# Refining a nanobody against octaprenyl diphosphate synthase

The target is bacterial octaprenyl diphosphate synthase: MVEIGHMRIMEIMSEATNTIAEGEVMQLNNCGNPDTTKEQYLEVIYRKTAKLFESAATIGAVLAGQSNKIEASLNIFGQEMGMAYQLIDDALDYSSSYEMMGKEVGDDLSEGKPTLPLIYALERANPEMQMIIRDAITKKDASHSNKIIDCIEQTGSLALTESKAREASKKAIIALNQLPNNQYKEALISLAEFTVNRSF

The starting nanobody, numbered sequentially along its chain, is: QVQLQESGGGLVQAGGSLRLSCVASGRTEDLFAMVWFRQAPGKERKFVAAIDDIGTRYAESVKGRFTISRDNAKNTVHLQMNSLKPEDTAVYYCHSEDVYTTEDYWGKGTQVTVSS

Computed backbone of the complex, before any changes:
């Protein structure tokens, strides 16, 4: 059984490594592209970030000799945790810049990363602001960051990003319903809640 | 396959109150938040308030005057608008998004007019 568990873990790690590498390539391809869709963004954060959380939680179940049902539950928990984590991380990039008197957006805008706050803003902004945001992404130019932060606020794009993260956290907690009620389940629930409350 | 229907708009004098409602129908189980937007004549559509399972958020211009709430049993979201000002005059839209497909849903809007 230990030898079989070792092979299962190696399979999980190998898949995760490949998926994460694909996600990094997809993110580079999206950089500078203001036409990146919500679907493309979500695929990137799944592969780049959520896959690691998913794999770590699944490996934990394998090492503990858990049933297939518990393994599947922890697989979903890890996946949704990773989604929530990255969504909050992307939201914080604009919240932290706002707290610094709104003069500078974080690394995402200067790197041309079309993250969800920008994608939502592009969907909701007037044509003038759409042009400014598109140009900032294409040229990897944060010189208009104050206007872009204001647009993200006025369009509710930050609030929507945070709500999407909280939905992922809720799904992570629901995935734990199959686990026995104990201190470890409670720790996982607390972790899911902490992940999305960081921005309060 | 999801429909959002706003109601409760009308004409009110400054300082007055209105209560808007948004009813969601169809496959609503995968919607993750309910959001109010407004669009004044000749202006862009702007965020007003949002509610999800954890909490609420408000645009700065409406904090303390507007309250968003949810009737969980009826797939209905309300916007209580107090101390209305002429600048609150707009078409108010209800919005949501499917958490999996990312499909956006918008209502047709309800007109709010605040006279001096």
């Amino acid at each position: 059984m230990v030898e079989i568990g070792h092979m299962r873990i190696m399979e999980i790690m190998s898949e995760a490594t490949n998926t994460i590498a694909e996600g990094e390539v997809m993110q580079l391809n999206n950089c500078g592209n203001p036409d990146t869709t919500k679907e493309q963004y979500l695929e990137v954060i799944y592969r780049k970030t959520a896959k690691l959380f998913e794999s770590a939680a699944t490996i934990g179940a394998v090492l503990a000799g858990q049933s297939n049902k518990i393994e599947a539950s922890l697989n979903i928990f890890g996946q949704e945790m990773g989604m929530a984590y990255q969504l909050i991380d992307d939201a914080l990039d604009y919240s932290s810049s706002y707290e610094m008197m709104g003069k500078e957006v974080g690394d995402d805008l200067s790197e041309g990363k079309p993250t969800l706050p920008l994608i939502y803003a592009l969907e909701r902004a007037n044509p003038e602001m759409q042009m400014i945001i598109r140009d900032a992404i294409t040229k990897k130019d944060a010189s208009h960051s104050n206007k872009i932060i204001d647009c993200i606020e006025q369009t509710g794009s930050l609030a929507l990003t945070e709500s999407k993260a909280r939905e992922a956290s809720k799904k992570a907690i629901i995935a734990l319903n199959q686990l026995p009620n104990n201190q470890y389940k409670e720790a996982l629930i607390s972790l899911a809640e902490f992940t999305v409350n960081r921005s309060f | 396959q999801v429909q959002l229907q706003e109601s409760g708009g009308g004409l009110v004098q400054a300082g007055g109150s209105l209560r808007l409602s948004c009813v969601a129908s169809g496959r609503t189980e995968d919607l993750f938040a309910m959001v109010w937007f407004r669009q004044a004549p000749g202006k862009e559509r702007k965020f007003v308030a949002a509610i999800d399972d954890i909490g609420t958020r408000y645009a700065e211009s409406v904090k303390g005057r507007f309250t968003i709430s949810r009737d969980n049993a009826k797939n209905t979201v309300h916007l209580q608008m107090n101390s209305l000002k002429p600048e609150d005059t707009a078409v108010y839209y209800c919005h949501s998004e499917d958490v999996y497909t990312t499909e956006d849903y918008w209502g047709k809007g309800t007109q709010v007019t605040v006279s001096s």

All structures and outcomes here are computed predictions, and none has been measured.

## The CDR3 loop

Round 1 tests p.Thr102Gly, a change predicted to hurt binding severely. The binder's threonine rests against target Lys38 and Glu39 and hydrogen-bonds to Glu39. Glycine keeps only the backbone hydrogen bond to Lys38, which suggests that the side chain supplies much of the grip here. The starting sequence remains the working design.

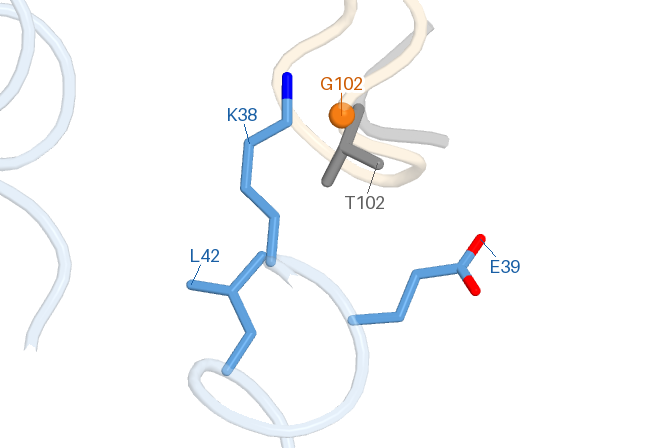
The replacement p.Thr102Gly, with the old side chain in gray, the new residue in orange, and target Lys38, Glu39 and Leu42 in blue. These views use one predicted model apiece and draw its polar contacts as dashes; some don't hold up in repeat predictions, and the text doesn't count them.

Once p.Tyr100Phe is in the sequence, in round 2, affinity is expected to be lower. Tyrosine lies against target Lys171 and hydrogen-bonds to it, whereas phenylalanine, lacking the hydroxyl, only grazes it. The backbone of binder Val99 also loses its hydrogen bond to target Lys164. Either loss may contribute, and tyrosine stays.

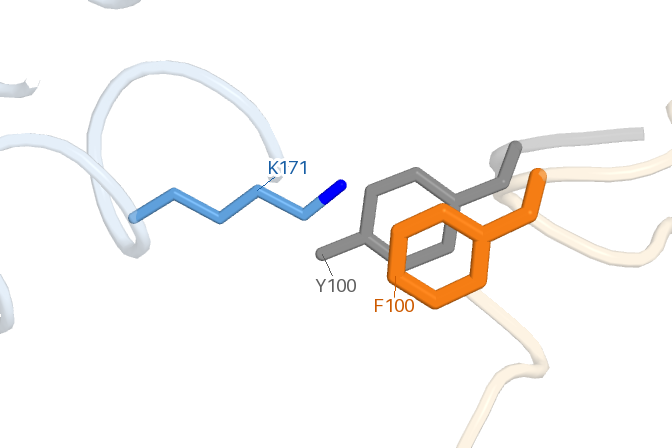
The replacement p.Tyr100Phe beside target Lys171.

## CDR2 and CDR3 along the target helix

With p.Arg57Asn and p.Tyr100Val, in round 3, the modelled binder holds the target about as firmly as before. Asn57 still touches target Ala159 but gives up both arginine's salt bridge to target Glu162 and its proximity to the like-charged target Arg166. Val100 finds no steady partner. Relief of repulsion may offset the lost contacts, and neither replacement is kept.

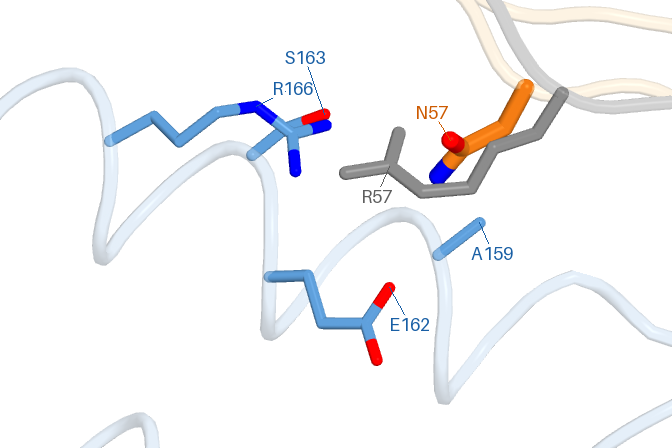
The replacement p.Arg57Asn with target Ala159, Glu162, Ser163 and Arg166.

In round 4, p.Asp53Tyr likely makes the binder neither tighter nor looser than the working design, according to the prediction. Aspartate forms a salt bridge with target Lys170 but sits near the negative target Glu167. Tyrosine instead leans on target Arg166 and Lys170 and hydrogen-bonds to their backbone. The trade appears even, and aspartate stays.

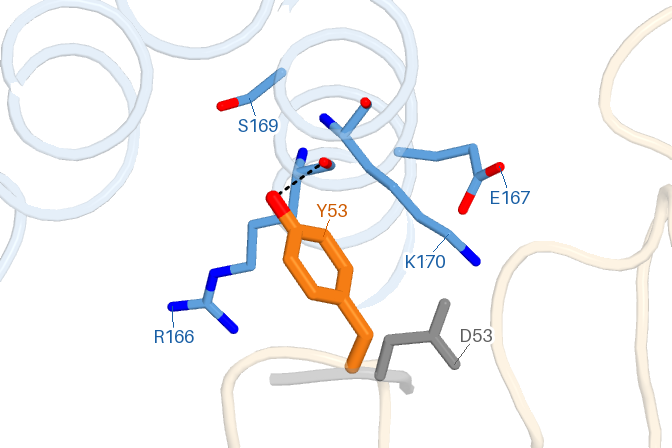
The replacement p.Asp53Tyr with target Arg166, Glu167, Ser169 and Lys170.

Once p.Asp52Trp and p.Tyr100Glu are introduced, in round 5, the nanobody is predicted to become a tighter binder. Trp52 surrenders the salt bridge to target Arg166 but spreads its ring over target Glu162, Ser163 and Arg166, still hydrogen-bonding to Ser163. Glu100 has no steady contact, and binder Phe32 shifts toward target Arg166 and Lys170. Broader packing may explain the gain, although neither replacement is tested alone. Both enter the working design.

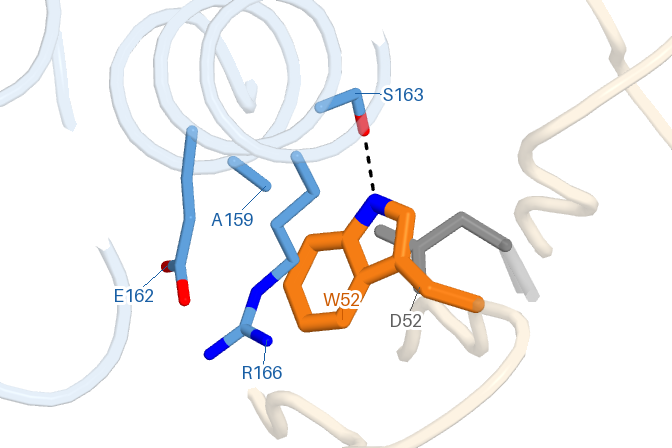
The replacement p.Asp52Trp with target Ala159, Glu162, Ser163 and Arg166.

For p.Asp53Gly with p.Arg57Lys, in round 6, computed binding is much lower. Lys57 reproduces arginine's contacts with target Ala159 and Glu162, but Gly53 loses the packing and salt bridge with target Lys170. Binder Ile54 also loses a backbone hydrogen bond to target Arg166. Glycine, which can loosen a loop, is the more plausible cause, though this is unproven. The pair is discarded.

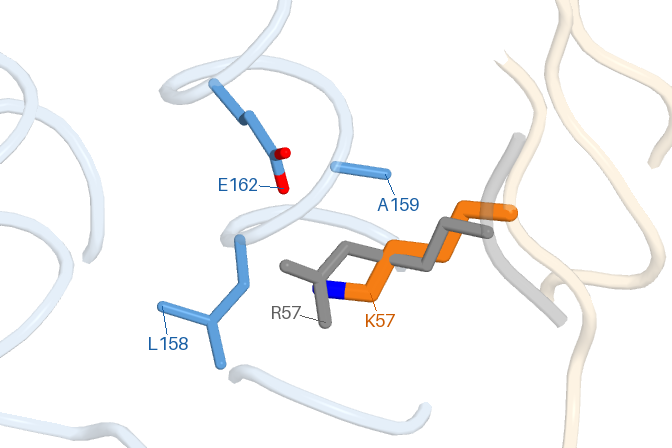
The replacement p.Arg57Lys with target Leu158, Ala159 and Glu162.

## The far end of CDR3 and the neighbouring loops

Round 7 combines p.Arg57Tyr and p.Asp104Arg, a change predicted to hurt binding greatly. In the working design, Arg57 pairs with target Glu162 and Asp104 with target Arg124. Removing one charge and reversing the other could break those salt bridges, but the variant cannot be placed reliably on the target, so its contacts offer no explanation. Neither replacement is retained.

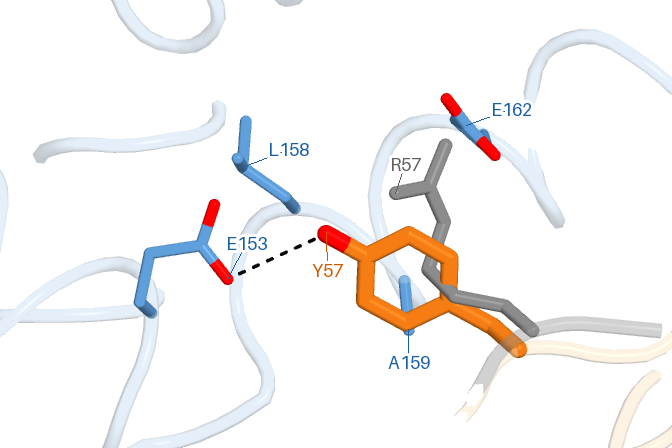
The replacement p.Arg57Tyr with target Glu153, Leu158, Ala159 and Glu162.

Once p.Thr102Leu is in the sequence, in round 8, affinity is expected to be higher. Thr102 by now only brushes the target. Leucine settles against target Lys38, Glu39 and Leu42 and restores the backbone hydrogen bond to Lys38. Its longer, nonpolar side chain probably suits Leu42 and the carbon stems of the charged residues. Binder His95 and Glu97 also gain polar contacts with target Arg124 and Lys164, respectively. Leucine is carried forward.

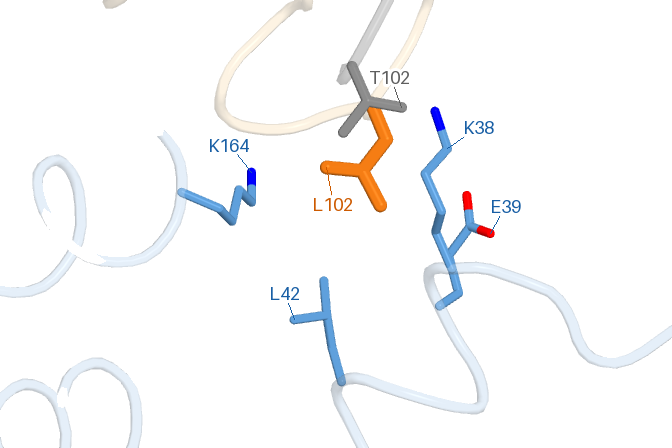
The replacement p.Thr102Leu with target Lys38, Glu39, Leu42 and Lys164.

## CDR1 and the centre of the interface

With p.Phe32Glu and p.Thr101Tyr, in round 9, the modelled binder holds the target far less firmly. Phe32 lies across target Arg166, Glu167 and Lys170. Glutamate gains a salt bridge to Lys170 but leaves Glu167, while Tyr101 makes no lasting contact. Binder Glu97 also loses its salt bridge to target Lys38. A new charge pair may be poor compensation for an aromatic ring, though the replacements cannot be judged separately. Both are dropped.

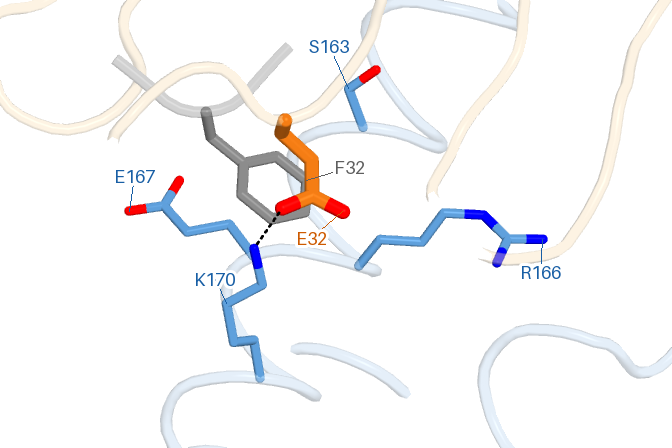
The replacement p.Phe32Glu with target Ser163, Arg166, Glu167 and Lys170.

In round 10, p.Trp52Asp and p.Asp104Glu are predicted to leave the binder neither tighter nor looser than the working design. Asp52 exchanges tryptophan's broad packing for a hydrogen bond to target Ser163 and a salt bridge to target Arg166. Glu104 keeps the bridge to target Arg124 and adds one to target Lys38, but remains near the negative target Glu123. Gains and losses seem to balance, and the working design stands.

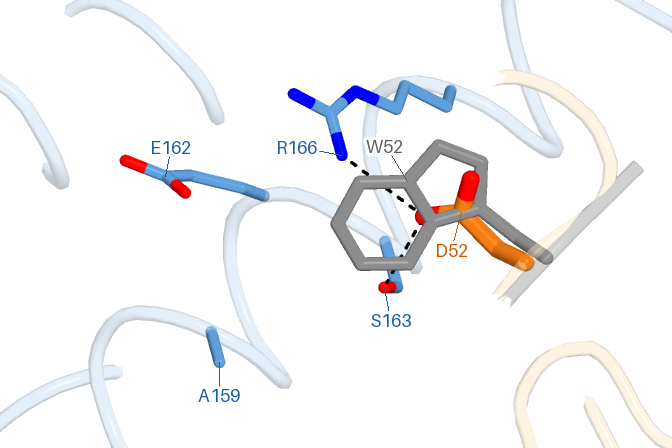
The replacement p.Trp52Asp with target Ala159, Glu162, Ser163 and Arg166.

Once p.Phe32Ile and p.Val99Ile are introduced, in round 11, the nanobody is computed to become a much weaker binder. Ile32 touches only target Ser163, abandoning the ring's contacts with target Arg166, Glu167 and Lys170. Ile99 meets target Glu167 as valine does. The contacts point to the lost ring, but a cost at position 99 cannot be excluded. Neither replacement is kept.

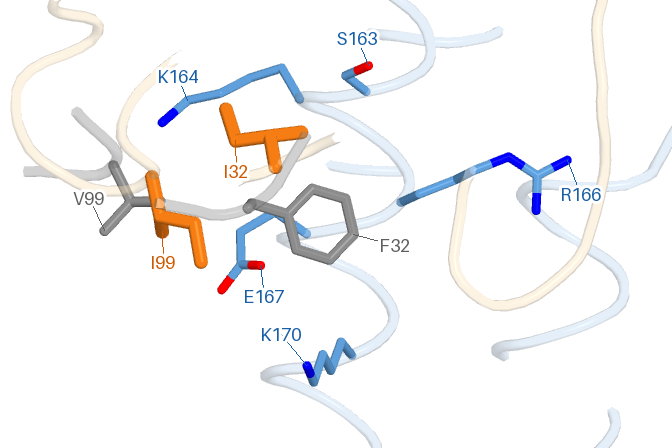
The replacements p.Phe32Ile and p.Val99Ile with target Ser163, Lys164, Arg166, Glu167 and Lys170.

For p.Phe32Glu with p.Glu97Gln, in round 12, predicted binding is far lower. Glu32 again pairs with target Lys170. The neutral Gln97 keeps the hydrogen bond to target Tyr120 but cannot form glutamate's salt bridges to target Lys38 and Lys164, and binder Leu102 loses its backbone bond to Lys38. Both the missing ring and the missing charge may matter. The pair is set aside.

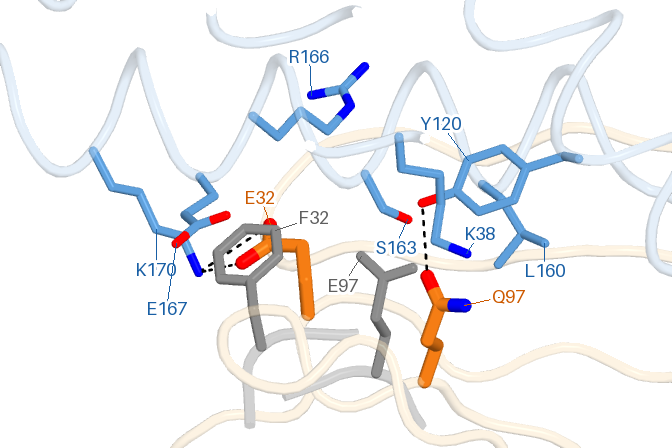
The replacements p.Phe32Glu and p.Glu97Gln with target Lys38, Tyr120, Leu160, Ser163, Arg166, Glu167 and Lys170.

## The loops facing target Ser163 to Lys170

Round 13 pairs p.Asp53Leu with p.Val99Ile, a change expected to hurt binding sharply. Asp53 only skims target Lys170 in the working design, and leucine has no stable contact. Ile99 still rests on target Glu167. As in round 11, which shares Ile99, binder His95 loses its hydrogen bond to target Arg124, but these small differences do not explain so large a decline. Both replacements are discarded.

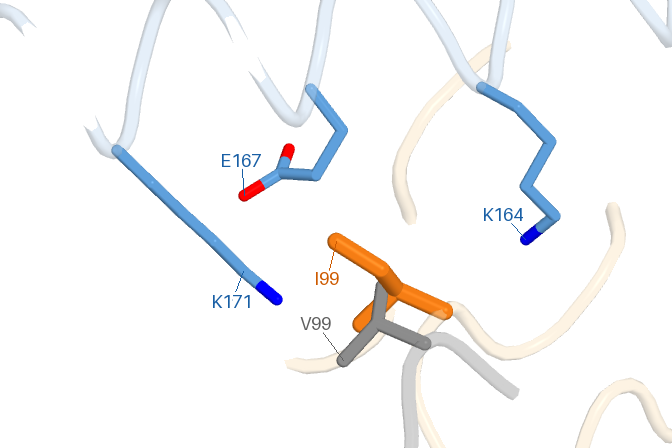
The replacement p.Val99Ile with target Lys164, Glu167 and Lys171.

Once p.Trp52Asp and p.Leu102Ser are in the sequence, in round 14, computed affinity is lower. Asp52 recovers its polar contacts with target Ser163 and Arg166. Ser102 holds on to target Lys38 but no longer reaches target Glu39 or Leu42. Since Asp52 is tolerated in round 10, the smaller side chain at 102 is the likelier cause. The working design is unchanged.

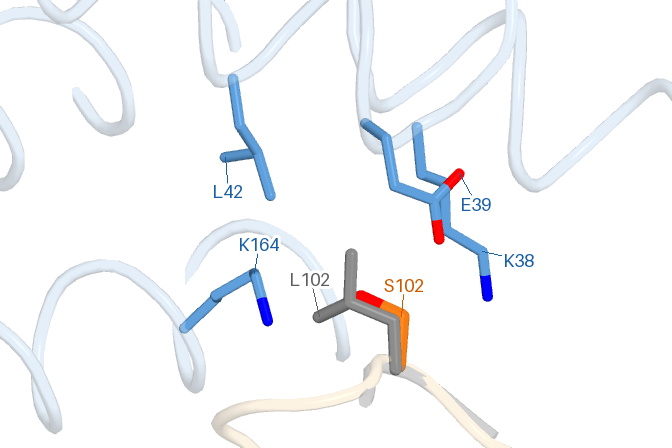
The replacement p.Leu102Ser with target Lys38, Glu39, Leu42 and Lys164.

With p.Val99Asn, in round 15, the modelled binder holds the target much less firmly. Asparagine gains a hydrogen bond to target Lys164 but gives up valine's packing against target Glu167. Binder Phe32 slides from target Arg166 and Lys170 toward Ser163 and Lys164, and binder Asp53 approaches the like-charged Glu167. In this setting, the new bond apparently fails to pay for the rearrangement. Valine stays.

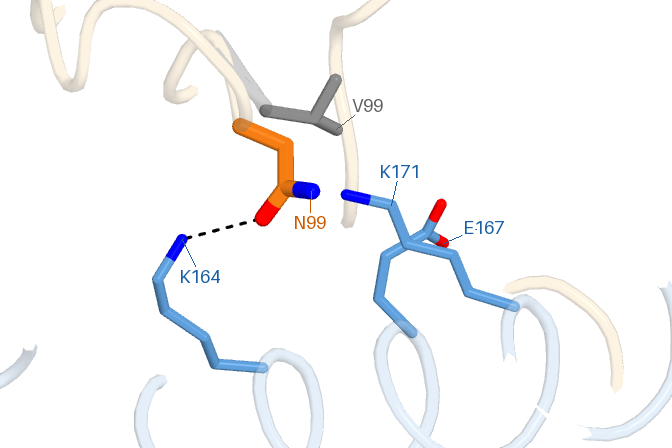
The replacement p.Val99Asn with target Lys164, Glu167 and Lys171.

In round 16, p.Trp52Asp and p.Val99Asn together are predicted to make the binder tighter than the working design. Asp52 hydrogen-bonds to target Ser163 and forms a salt bridge with target Arg166. Asn99 now bonds to target Lys164 through both backbone and side chain while keeping contact with target Glu167. Only position 52 differs from round 15, so aspartate is strongly favored over tryptophan when Asn99 is present, perhaps because it lets the loops settle together. Both replacements are adopted.

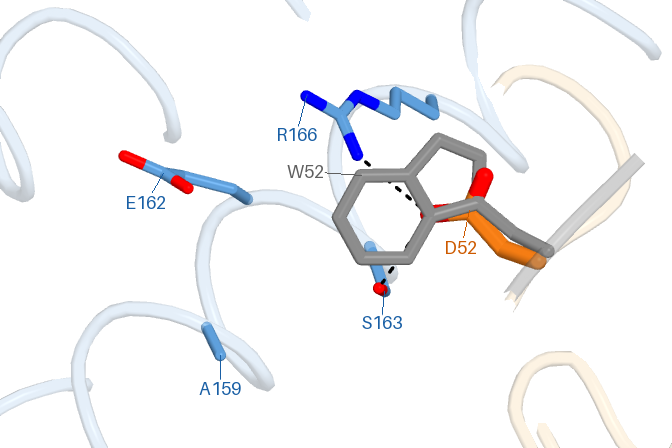
The replacement p.Trp52Asp among target Ala159, Glu162, Ser163 and Arg166.

Once p.Phe32Met and p.Leu102Asn are introduced, in round 17, the nanobody is expected to become a weaker binder. Met32 touches the same target residues as phenylalanine. Asn102 adds hydrogen bonds to target Glu39 and Lys164 but stops packing against target Lys38 and Leu42, and binder Asp52 loses hold of target Ser163. The added bonds seem not to make up for lost packing, although either replacement could be responsible. Neither is kept.

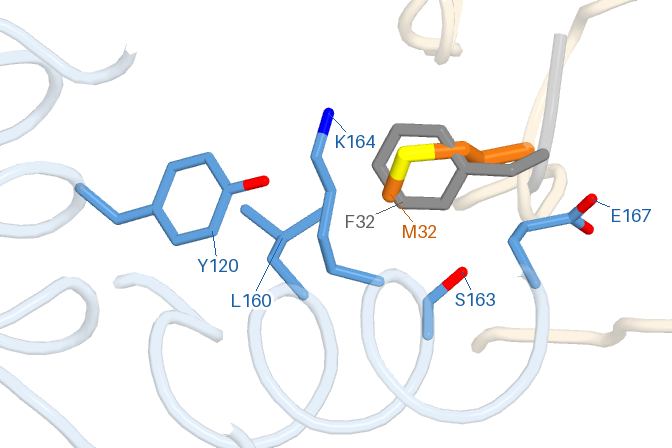
The replacement p.Phe32Met with target Tyr120, Leu160, Ser163, Lys164 and Glu167.

## The whole interface

The best design overall comes from round 16: QVQLQESGGGLVQAGGSLRLSCVASGRTEDLFAMVWFRQAPGKERKFVAAIDDIGTRYAESVKGRFTISRDNAKNTVHLQMNSLKPEDTAVYYCHSEDNETLEDYWGKGTQVTVSS

It carries p.Val99Asn, p.Tyr100Glu and p.Thr102Leu, with position 52 back at its original aspartate. Its interface is modelled with confidence, and it is predicted to bind far better than the starting nanobody.

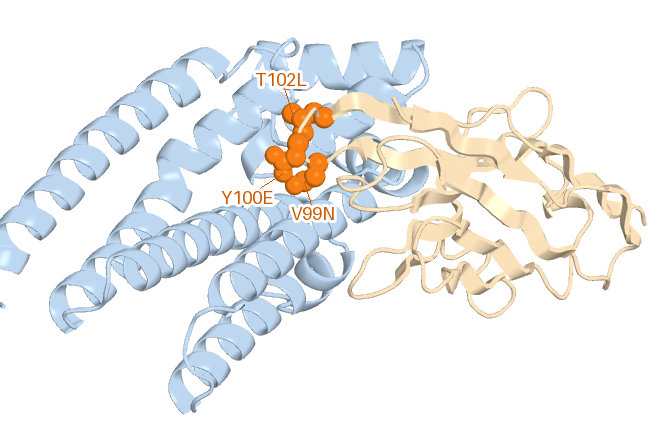
The final complex, with the target in pale blue, the binder in pale orange and the side chains that differ from the start as orange spheres.

The predictions favor a binder that meets this target's lysines and arginines with acidic side chains. Binder Asp52, Asp53 and Glu100 pair with target Arg166, Lys170 and Lys171, respectively, although the separate value of Glu100 is untested. Binder Glu97 and Asp104 engage target Lys38, and Asp104 also reaches target Arg124. Binder Arg57 supplies the opposite charge for target Glu153 and Glu162, while framework Phe47, never varied, bonds backbone to backbone with target Gln154.

Among these charges, the predictions favor well-placed packing. The clearest case is leucine at binder position 102, which reaches target Leu42. Phenylalanine appears preferable at 32, though every alternative comes with a second replacement. At 99, asparagine bonded to target Lys164 is favored alongside Asp52.

The predictions disfavor glycine at binder position 102 and the pairing of Asn99 with Trp52. On the less direct evidence of paired replacements, they also discourage small polar residues at 102, isoleucine at 99, glycine or leucine at 53, and loss of the negative charge at 97 or 104.